# Editing an antibody against a DUF4274 protein

A tryptophan on a helix offered a broad aromatic face in an otherwise acid-rich site on the DUF4274 domain-containing protein from Lysinibacillus. An antibody Fv directed at this site was edited in rounds, each starting from the best design so far. Every structure, and every gain, loss or tie, was estimated by computation rather than measured.

Target sequence: MDTILYEQNLDKMCQQISKVSSSIILHAIVNHYNWDDGPESMIAALNNPVCAVITFMEMFELMEGDYWLKQTENELDGSPWKQQWKEMAEKLKVKLEL

Starting design: VH: EVQLVESGGGLVQPGGSLRLSCAASGFRIYLRIIHWVRQAPGKGLEWVASIDPRLDTTSYADSVKGRFTISADTSKNTAYLQMNSLRAEDTAVYYCARALNLGFLYWGQGTLVTVSS VL: DIQMTQSPSSLSASVGDRVTITCRASQSISDRLAWYQQKPGKAPKLLIYSATKLESGVPSRFSGSRSGTDFTLTISSLQPEDFATYYCQQLSSYPYTFGQGTKVEIK

Predicted starting complex, target first:
Amino acid sequence: MDTILYEQNLDKMCQQISKVSSSIILHAIVNHYNWDDGPESMIAALNNPVCAVITFMEMFELMEGDYWLKQTENELDGSPWKQQWKEMAEKLKVKLEL
Amino acid sequence: EVQLVESGGGLVQPGGSLRLSCAASGFRIYLRIIHWVRQAPGKGLEWVASIDPRLDTTSYADSVKGRFTISADTSKNTAYLQMNSLRAEDTAVYYCARALNLGFLYWGQGTLVTVSS
Amino acid sequence: DIQMTQSPSSLSASVGDRVTITCRASQSISDRLAWYQQKPGKAPKLLIYSATKLESGVPSRFSGSRSGTDFTLTISSLQPEDFATYYCQQLSSYPYTFGQGTKVEIK
Repeated sequence: MDTILYEQNLDKMCQQISKVSSSIILHAIVNHYNWDDGPESMIAALNNPVCAVITFMEMFELMEGDYWLKQTENELDGSPWKQQWKEMAEKLKVKLEL
Repeated sequence: EVQLVESGGGLVQPGGSLRLSCAASGFRIYLRIIHWVRQAPGKGLEWVASIDPRLDTTSYADSVKGRFTISADTSKNTAYLQMNSLRAEDTAVYYCARALNLGFLYWGQGTLVTVSS
Repeated sequence: DIQMTQSPSSLSASVGDRVTITCRASQSISDRLAWYQQKPGKAPKLLIYSATKLESGVPSRFSGSRSGTDFTLTISSLQPEDFATYYCQQLSSYPYTFGQGTKVEIK
């Protein structure tokens, strides 16, 4: 877990997260992630087959998913980073059957 | 809209204490890391301290370790910087800031701390 | 601790000039670098995040680049409103150190 969380290279971190085989370890990674670093590595976690529904719920809370689901195209203002967060919230909406 | 507002700066003698506040709005500080950055008059930016209230972790610059304490009151959505054993070199404008996507995107207006005899 | 060596410490340039400011990290920081503009009496303003990505509302004349541990902020055509001091900051590990700053004067 700590080795993955301290990985500085985003692509390498995503690859490591995708190979985690324990739902408990994956949940711990999601919980300890610095969510200020952006959504890309956490999208890798959400796509990992071992990711449990409790972990999807944690992600949705930590990223403030309700806020992002409410953002309109006008509020996103063509911003690439805002679009990334909106897209992750939409993926979690599907996973959580909201 | 995300806003950060610092308060609590003022004039204090060497060896004195002061507590700064960083009132946040537009987000829950429980979910985010809050940083303090200072700037001495005519000088550059220096990172001072950070807190992750959710994970209950803190980090400090060596120049302030043992003298400054960062904390958060999530019920007031406010972070604090308790500054003890103040020195003349602590004279600065103190900003609070929040990172997003590997950059400090949100900054307060700053509050001036002057440490002088 | 990671040192950020920023250069030059100051420069003067004319409106329309291409301006280049550099920062070198003392060790690998990947893309974990930000650039800020600061005008007198104001808080810093984020220009570039993740080494190369332009923040919303920042004019396209600003760009960031990386080669290994060397990072560059470029202003392609200097404007009068670009008079300011510029800082880099690494966000790889605590302490999240800043460069010493570059004061840009327009002449």

Numbering runs sequentially along each chain. Antibody residues are marked heavy or light, and unmarked residues belong to the target.

At the start, the tryptophan, Trp81, lay against the third heavy loop and light Tyr49 and Glu55. Asp36 formed hydrogen bonds with the heavy backbone, Glu64 paired with heavy Arg32, and the light loops met Gln8.

## Round 1: heavy A99Y and light R32T

Heavy Ala99 grazed Asp36, while light Arg32 hydrogen-bonded to Gln8 and formed a salt bridge with Asp37. The variant's predicted affinity came out far behind that of the starting design. The tyrosine bonded to Asp37, but the threonine scarcely reached Gln8, and light Ser30 lost its bond there. A loosened hold on Gln8 probably contributed.

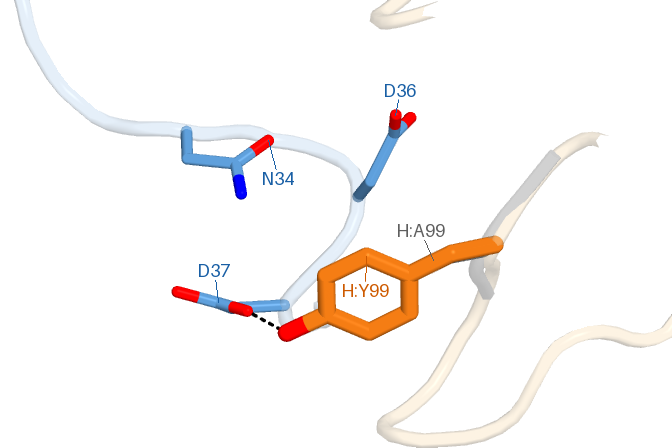
Heavy A99Y is shown near Asn34, Asp36 and Asp37, with the old side chain gray, the new one orange and target residues blue. Here and below, any dashes link polar atoms that lie close in one sampled model; the text goes by what most predictions agree on, which may be fewer bonds.

## Round 2: heavy A99Y and L102K

The same tyrosine edit was paired with replacement of heavy Leu102, which rested against Asp37. Together, the edits appeared to disfavor binding in the model. The tyrosine again bonded to Asp37, and the lysine reached that residue's backbone and paired with Glu40, but light Ser30 lost Gln8. Both tyrosine variants disturbed this contact, suggesting that the bulky ring shifted the fit.

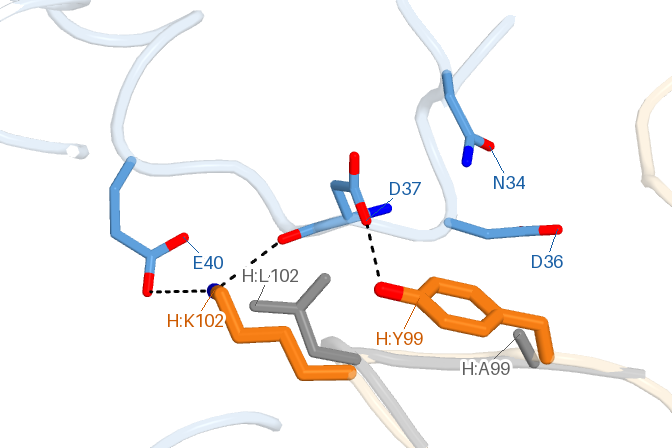
Heavy L102K and A99Y are shown with Asn34, Asp36, Asp37 and Glu40.

## Round 3: heavy L100D and N101P

Heavy Leu100 and Asn101 both lay against Trp81, and the asparagine shared a backbone hydrogen bond with Asp36. Predicted binding strength seemed far lower than for the starting design. Both replacements still touched Trp81, but the backbone bond disappeared. Proline lacks an amide hydrogen and aspartate brings charge to an acidic neighborhood, so either could have hurt.

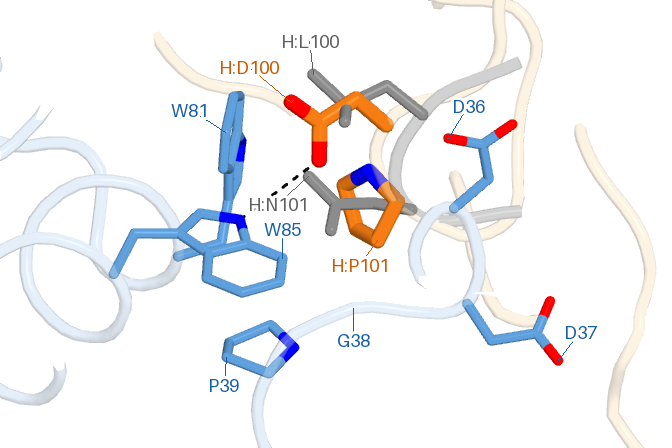
Heavy N101P and L100D are shown near Asp36, Asp37, Trp81 and Trp85.

## Round 4: heavy F27T and L31Y

Heavy Phe27 brushed Glu64, and heavy Leu31 packed against it. With these edits in place, the binder was predicted to underperform the starting design badly. The tyrosine settled on Glu61 and Leu62, and light Glu55 lost its bond to Trp81. Adding one ring or removing the other may have tilted the antibody.

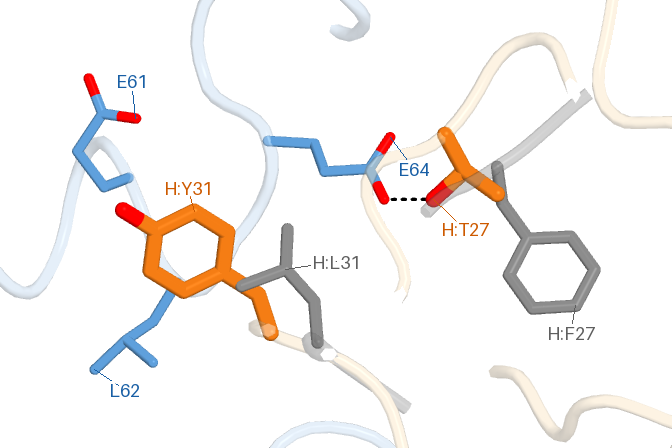
Heavy L31Y and F27T are shown with Glu61, Leu62 and Glu64.

## Round 5: heavy I29L and P53A

Neither heavy Ile29 nor heavy Pro53 touched the target consistently. Following these edits, the target was expected to be bound better than by the starting design, and both were carried forward. The new residues also made no lasting contact, but heavy Leu100 gained packing against Trp85, and light Arg32 against Gln8. The benefit was presumably indirect, through loop shape.

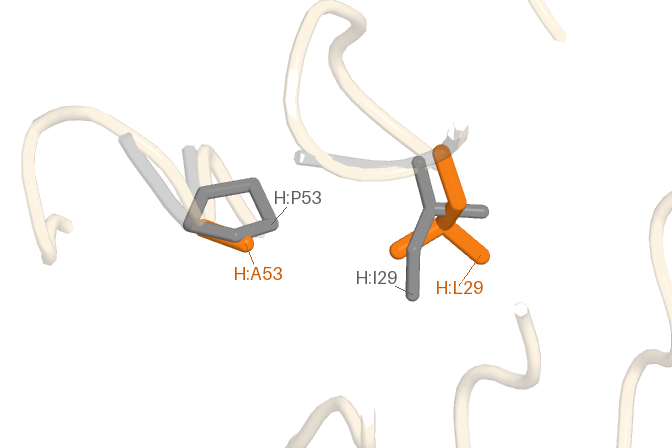
Heavy I29L and P53A are shown, with no target residue close enough to draw.

## Round 6: heavy R28S and L105P

Heavy Arg28 formed a salt bridge with Glu61, and heavy Leu105 leaned on Trp81. When the edits were modeled, the complex was about as stable as before, and neither was kept. The proline left Trp81, while the serine's backbone bonded to Glu64. New salt bridges, from heavy Arg32 to Asp36 and light Lys53 to Glu40, may have offset the losses.

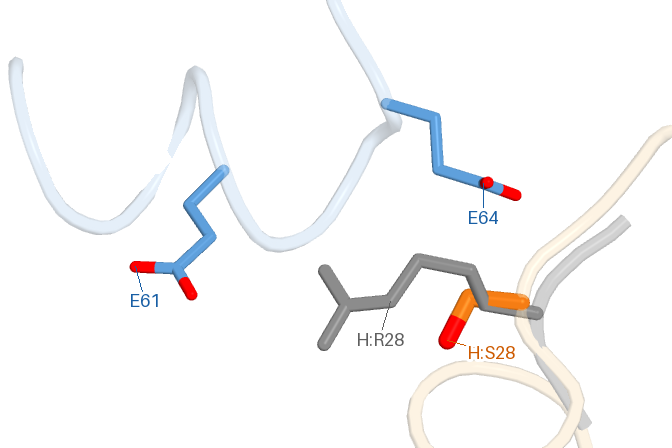
Heavy R28S is shown with Glu61 and Glu64.

## Round 7: heavy L31M and L105E

Heavy Leu31 sat against Glu64 and heavy Leu105 against Trp81. The variant's computed affinity came out far behind that of the best design so far. The methionine moved to Glu61 and Leu62, and the glutamate made no steady contact, although polar bonds formed elsewhere. Since losing this Trp81 contact had just been tolerated, the added negative charge or the methionine's shift seemed likelier causes.

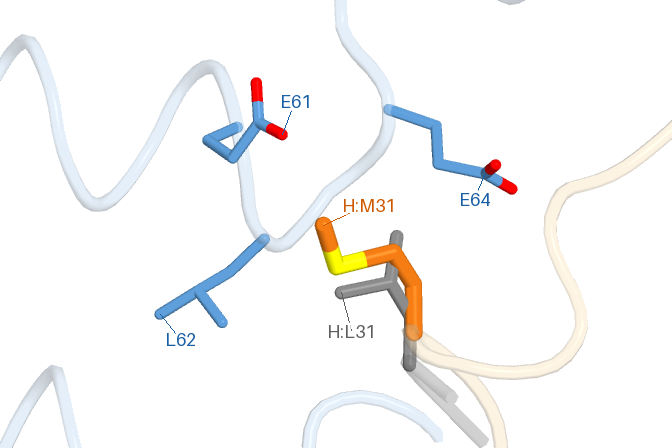
Heavy L31M is shown with Glu61, Leu62 and Glu64.

## Round 8: heavy R32W and light S30D

Heavy Arg32 paired with Glu64 and bonded to the Leu62 backbone, while light Ser30 bonded to the Gln8 backbone. Together, the edits were predicted to disfavor binding strongly. No reliable pose emerged. Removing a positive charge and adding a negative one plausibly suited the acidic surface poorly.

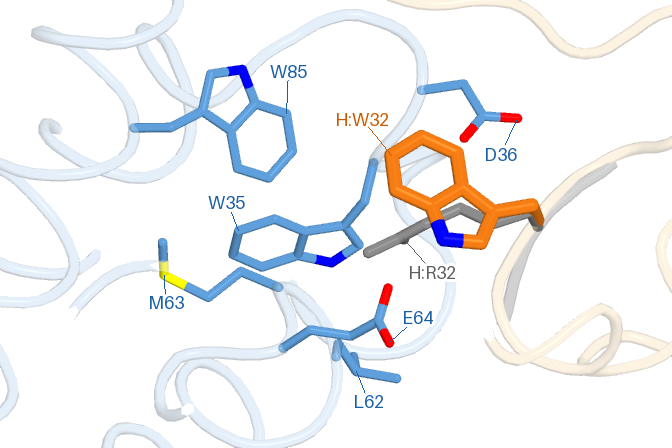
Heavy R32W, laid onto the earlier design's pose, is shown near Asp36, Leu62 and Glu64.

## Round 9: heavy L31D and light R32L

Heavy Leu31 touched Glu64, and light Arg32 held Gln8 and Asp37. Modeled binding strength seemed far lower than for the best design so far. The antibody adopted a different pose, with the new leucine on Val53 and Met57 and the aspartate grazing Val94. Repulsion near Glu64 and lost bonds to Gln8 could each have undermined the original arrangement.

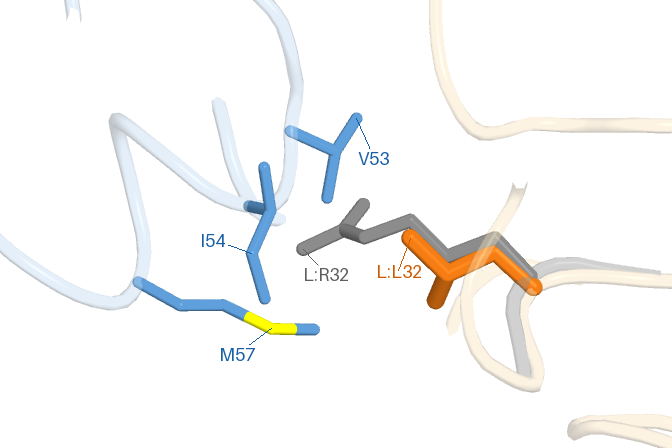
Light R32L is shown with Val53, Ile54 and Met57, the old binder laid onto the new pose.

## Round 10: heavy L31E and N101R

Heavy Leu31 lay beside Glu64, while heavy Asn101 contacted Asp36, Trp81 and Trp85. With these edits in place, the binder was predicted to fall far short of the best design so far. Its placement was too uncertain to assign contacts. The glutamate may have repelled Glu64, or the arginine crowded the tryptophans.

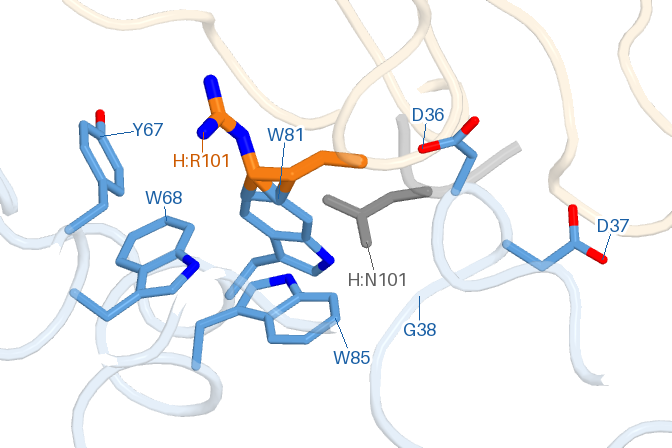
Heavy N101R is shown near Asp36, Trp68, Trp81 and Trp85.

## Round 11: heavy L100I and light S56A

Heavy Leu100 spanned Trp81 and Trp85, and light Ser56 bonded to Asp77. Following the edits, the target was expected to be bound about as well as before, and neither was retained. The isoleucine kept only Trp81, and the alanine skimmed Ser79. The lost Trp85 and Asp77 contacts therefore seemed dispensable here.

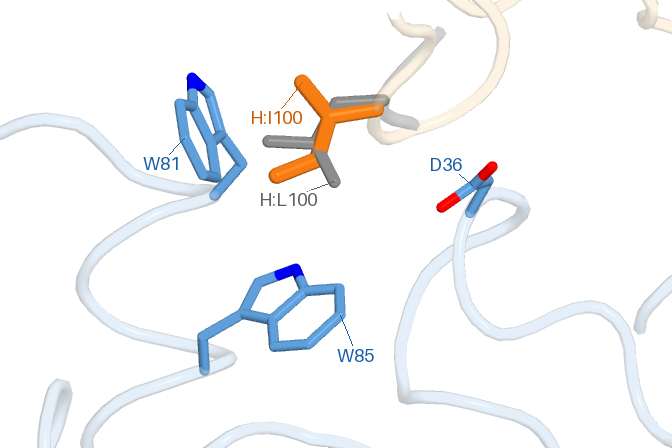
Heavy L100I is shown with Asp36, Trp81 and Trp85.

## Round 12: heavy F27E and R54N

Heavy Phe27 lightly touched Glu64, while heavy Arg54 bonded to the Asn31 backbone and lay against Leu62. When the edits were modeled, the complex was greatly destabilized. No dependable pose was found. Asparagine probably lacked arginine's reach, and the glutamate put another acid near Glu64.

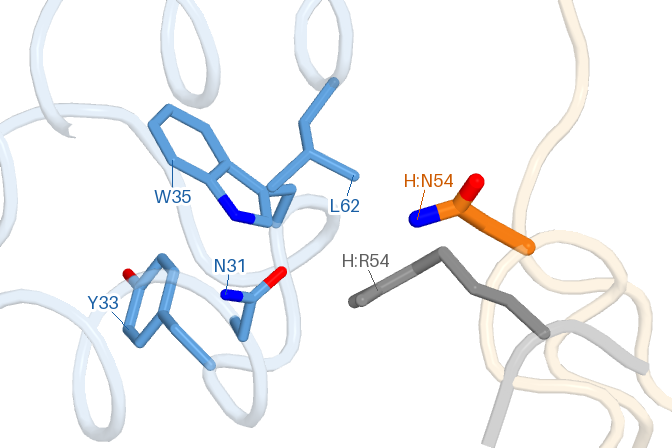
Heavy R54N is shown with Asn31, Tyr33, Trp35 and Leu62.

## Round 13: heavy L55I and light S30G

Heavy Leu55 rested on His32, and light Ser30 engaged Gln8. The variant's predicted affinity came out far behind that of the best design so far. The isoleucine left His32, the glycine hardly met Gln8, and light Arg32 also released Gln8. New bonds from light Ser28 to Gln8 and heavy Arg98 to Asp36 apparently could not compensate.

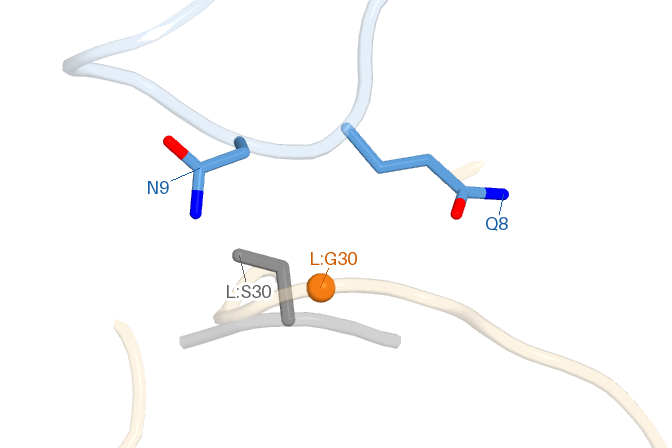
Light S30G is shown with Gln8 and Asn9.

## Round 14: heavy D52R and L105I

Heavy Asp52 had no stable partner on the target, and heavy Leu105 touched Trp81. Together, the edits appeared to favor binding in the model, and both were carried forward. The arginine bonded to the backbones of His32 and Tyr33 and packed against Asn34, while the isoleucine preserved the Trp81 contact. Exchanging an acid for a long hydrogen-bond donor was a plausible explanation, though neither edit was tested alone.

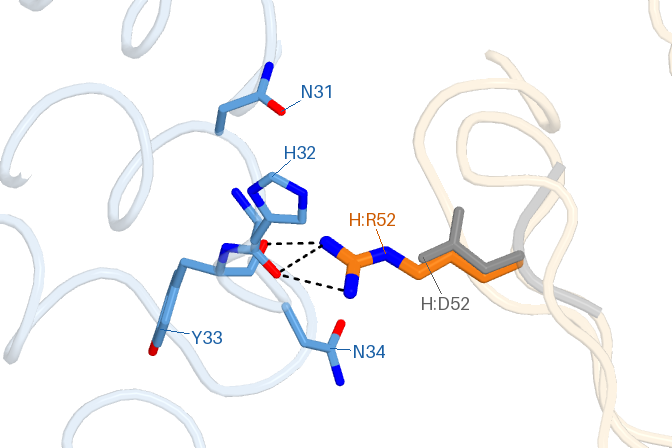
Heavy D52R is shown with Asn31, His32, Tyr33 and Asn34.

## Round 15: heavy R52K and light S56Y

Heavy Arg52 held the stretch from His32 to Asn34, and light Ser56 now rested on Ser79. Computed binding strength seemed far lower than for the best design so far. The lysine kept the backbone bonds but lost Asn34, while the tyrosine stayed on Ser79 and bonded to the Asp77 backbone. Arginine's flat tip may have mattered, but these modest changes did not explain so large a drop.

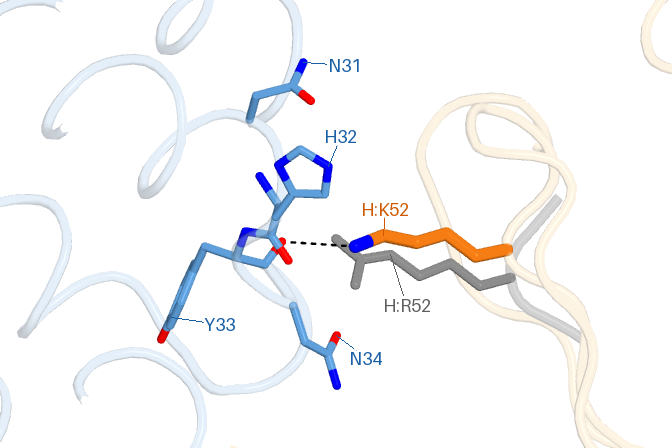
Heavy R52K is shown with Asn31, His32, Tyr33 and Asn34.

## Round 16: heavy I33V and L102F

Heavy Ile33 bonded to Asp36 through its backbone, and heavy Leu102 lay against Asp37. With these edits in place, the binder was predicted to outbind the best design so far, and both were kept. Both contacts persisted, although heavy Asn101 left Trp81 and light Arg32 lost its Gln8 hydrogen bond and Asp37 salt bridge. The contacts did not account for the gain.

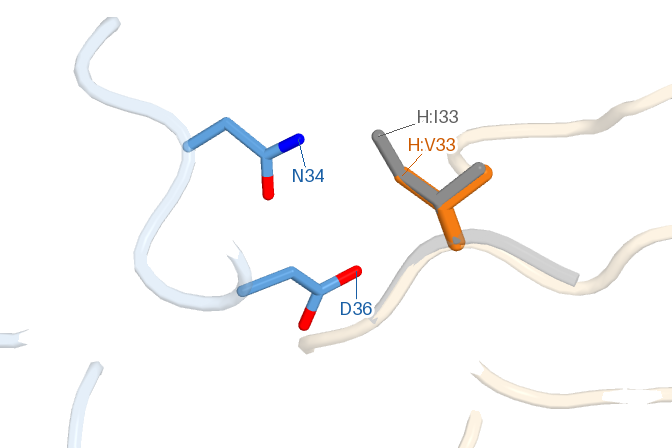
Heavy I33V is shown with Asn34 and Asp36.

## The resulting design

The best design overall came from round 16 and carried heavy I29L, I33V, D52R, P53A, L102F and L105I. It was predicted to bind far better than the start, with a confidently modeled interface.

Final design: VH: EVQLVESGGGLVQPGGSLRLSCAASGFRLYLRVIHWVRQAPGKGLEWVASIRARLDTTSYADSVKGRFTISADTSKNTAYLQMNSLRAEDTAVYYCARALNFGFIYWGQGTLVTVSS VL: DIQMTQSPSSLSASVGDRVTITCRASQSISDRLAWYQQKPGKAPKLLIYSATKLESGVPSRFSGSRSGTDFTLTISSLQPEDFATYYCQQLSSYPYTFGQGTKVEIK

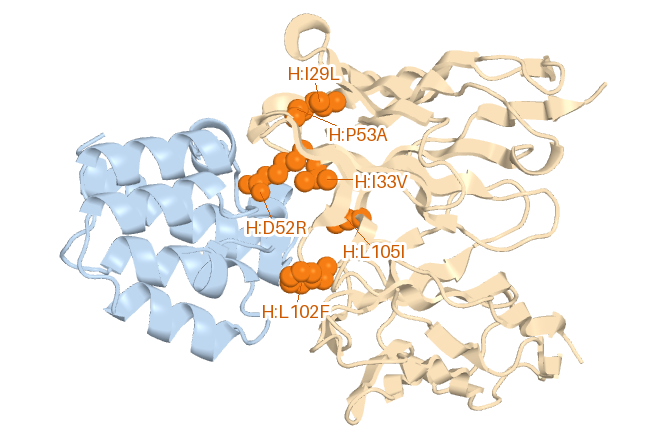
The whole complex is shown with the target pale blue, the binder pale orange and side chains that differ from the start as orange spheres.

## What this target wants from a binder

Because edits came in pairs, preferences at single positions remained inferences. The predictions favored arginines at heavy 32, 52 and 54, the first pairing with Glu64 and all bonding to target backbone. They favored nonpolar packing alongside: leucine at heavy 31 and 55, leucine or isoleucine at heavy 100 and 105 against Trp81, and phenylalanine at heavy 102 against Asp37, accompanied by valine at heavy 33. The better designs preserved backbone bonds from heavy 33 and 101 to Asp36, and kept light Ser30, Arg32 and Ser92 around Gln8.

The predictions argued against new acidic residues, tyrosine at heavy 99, proline at heavy 101, and edits that pulled the light chain away from Gln8.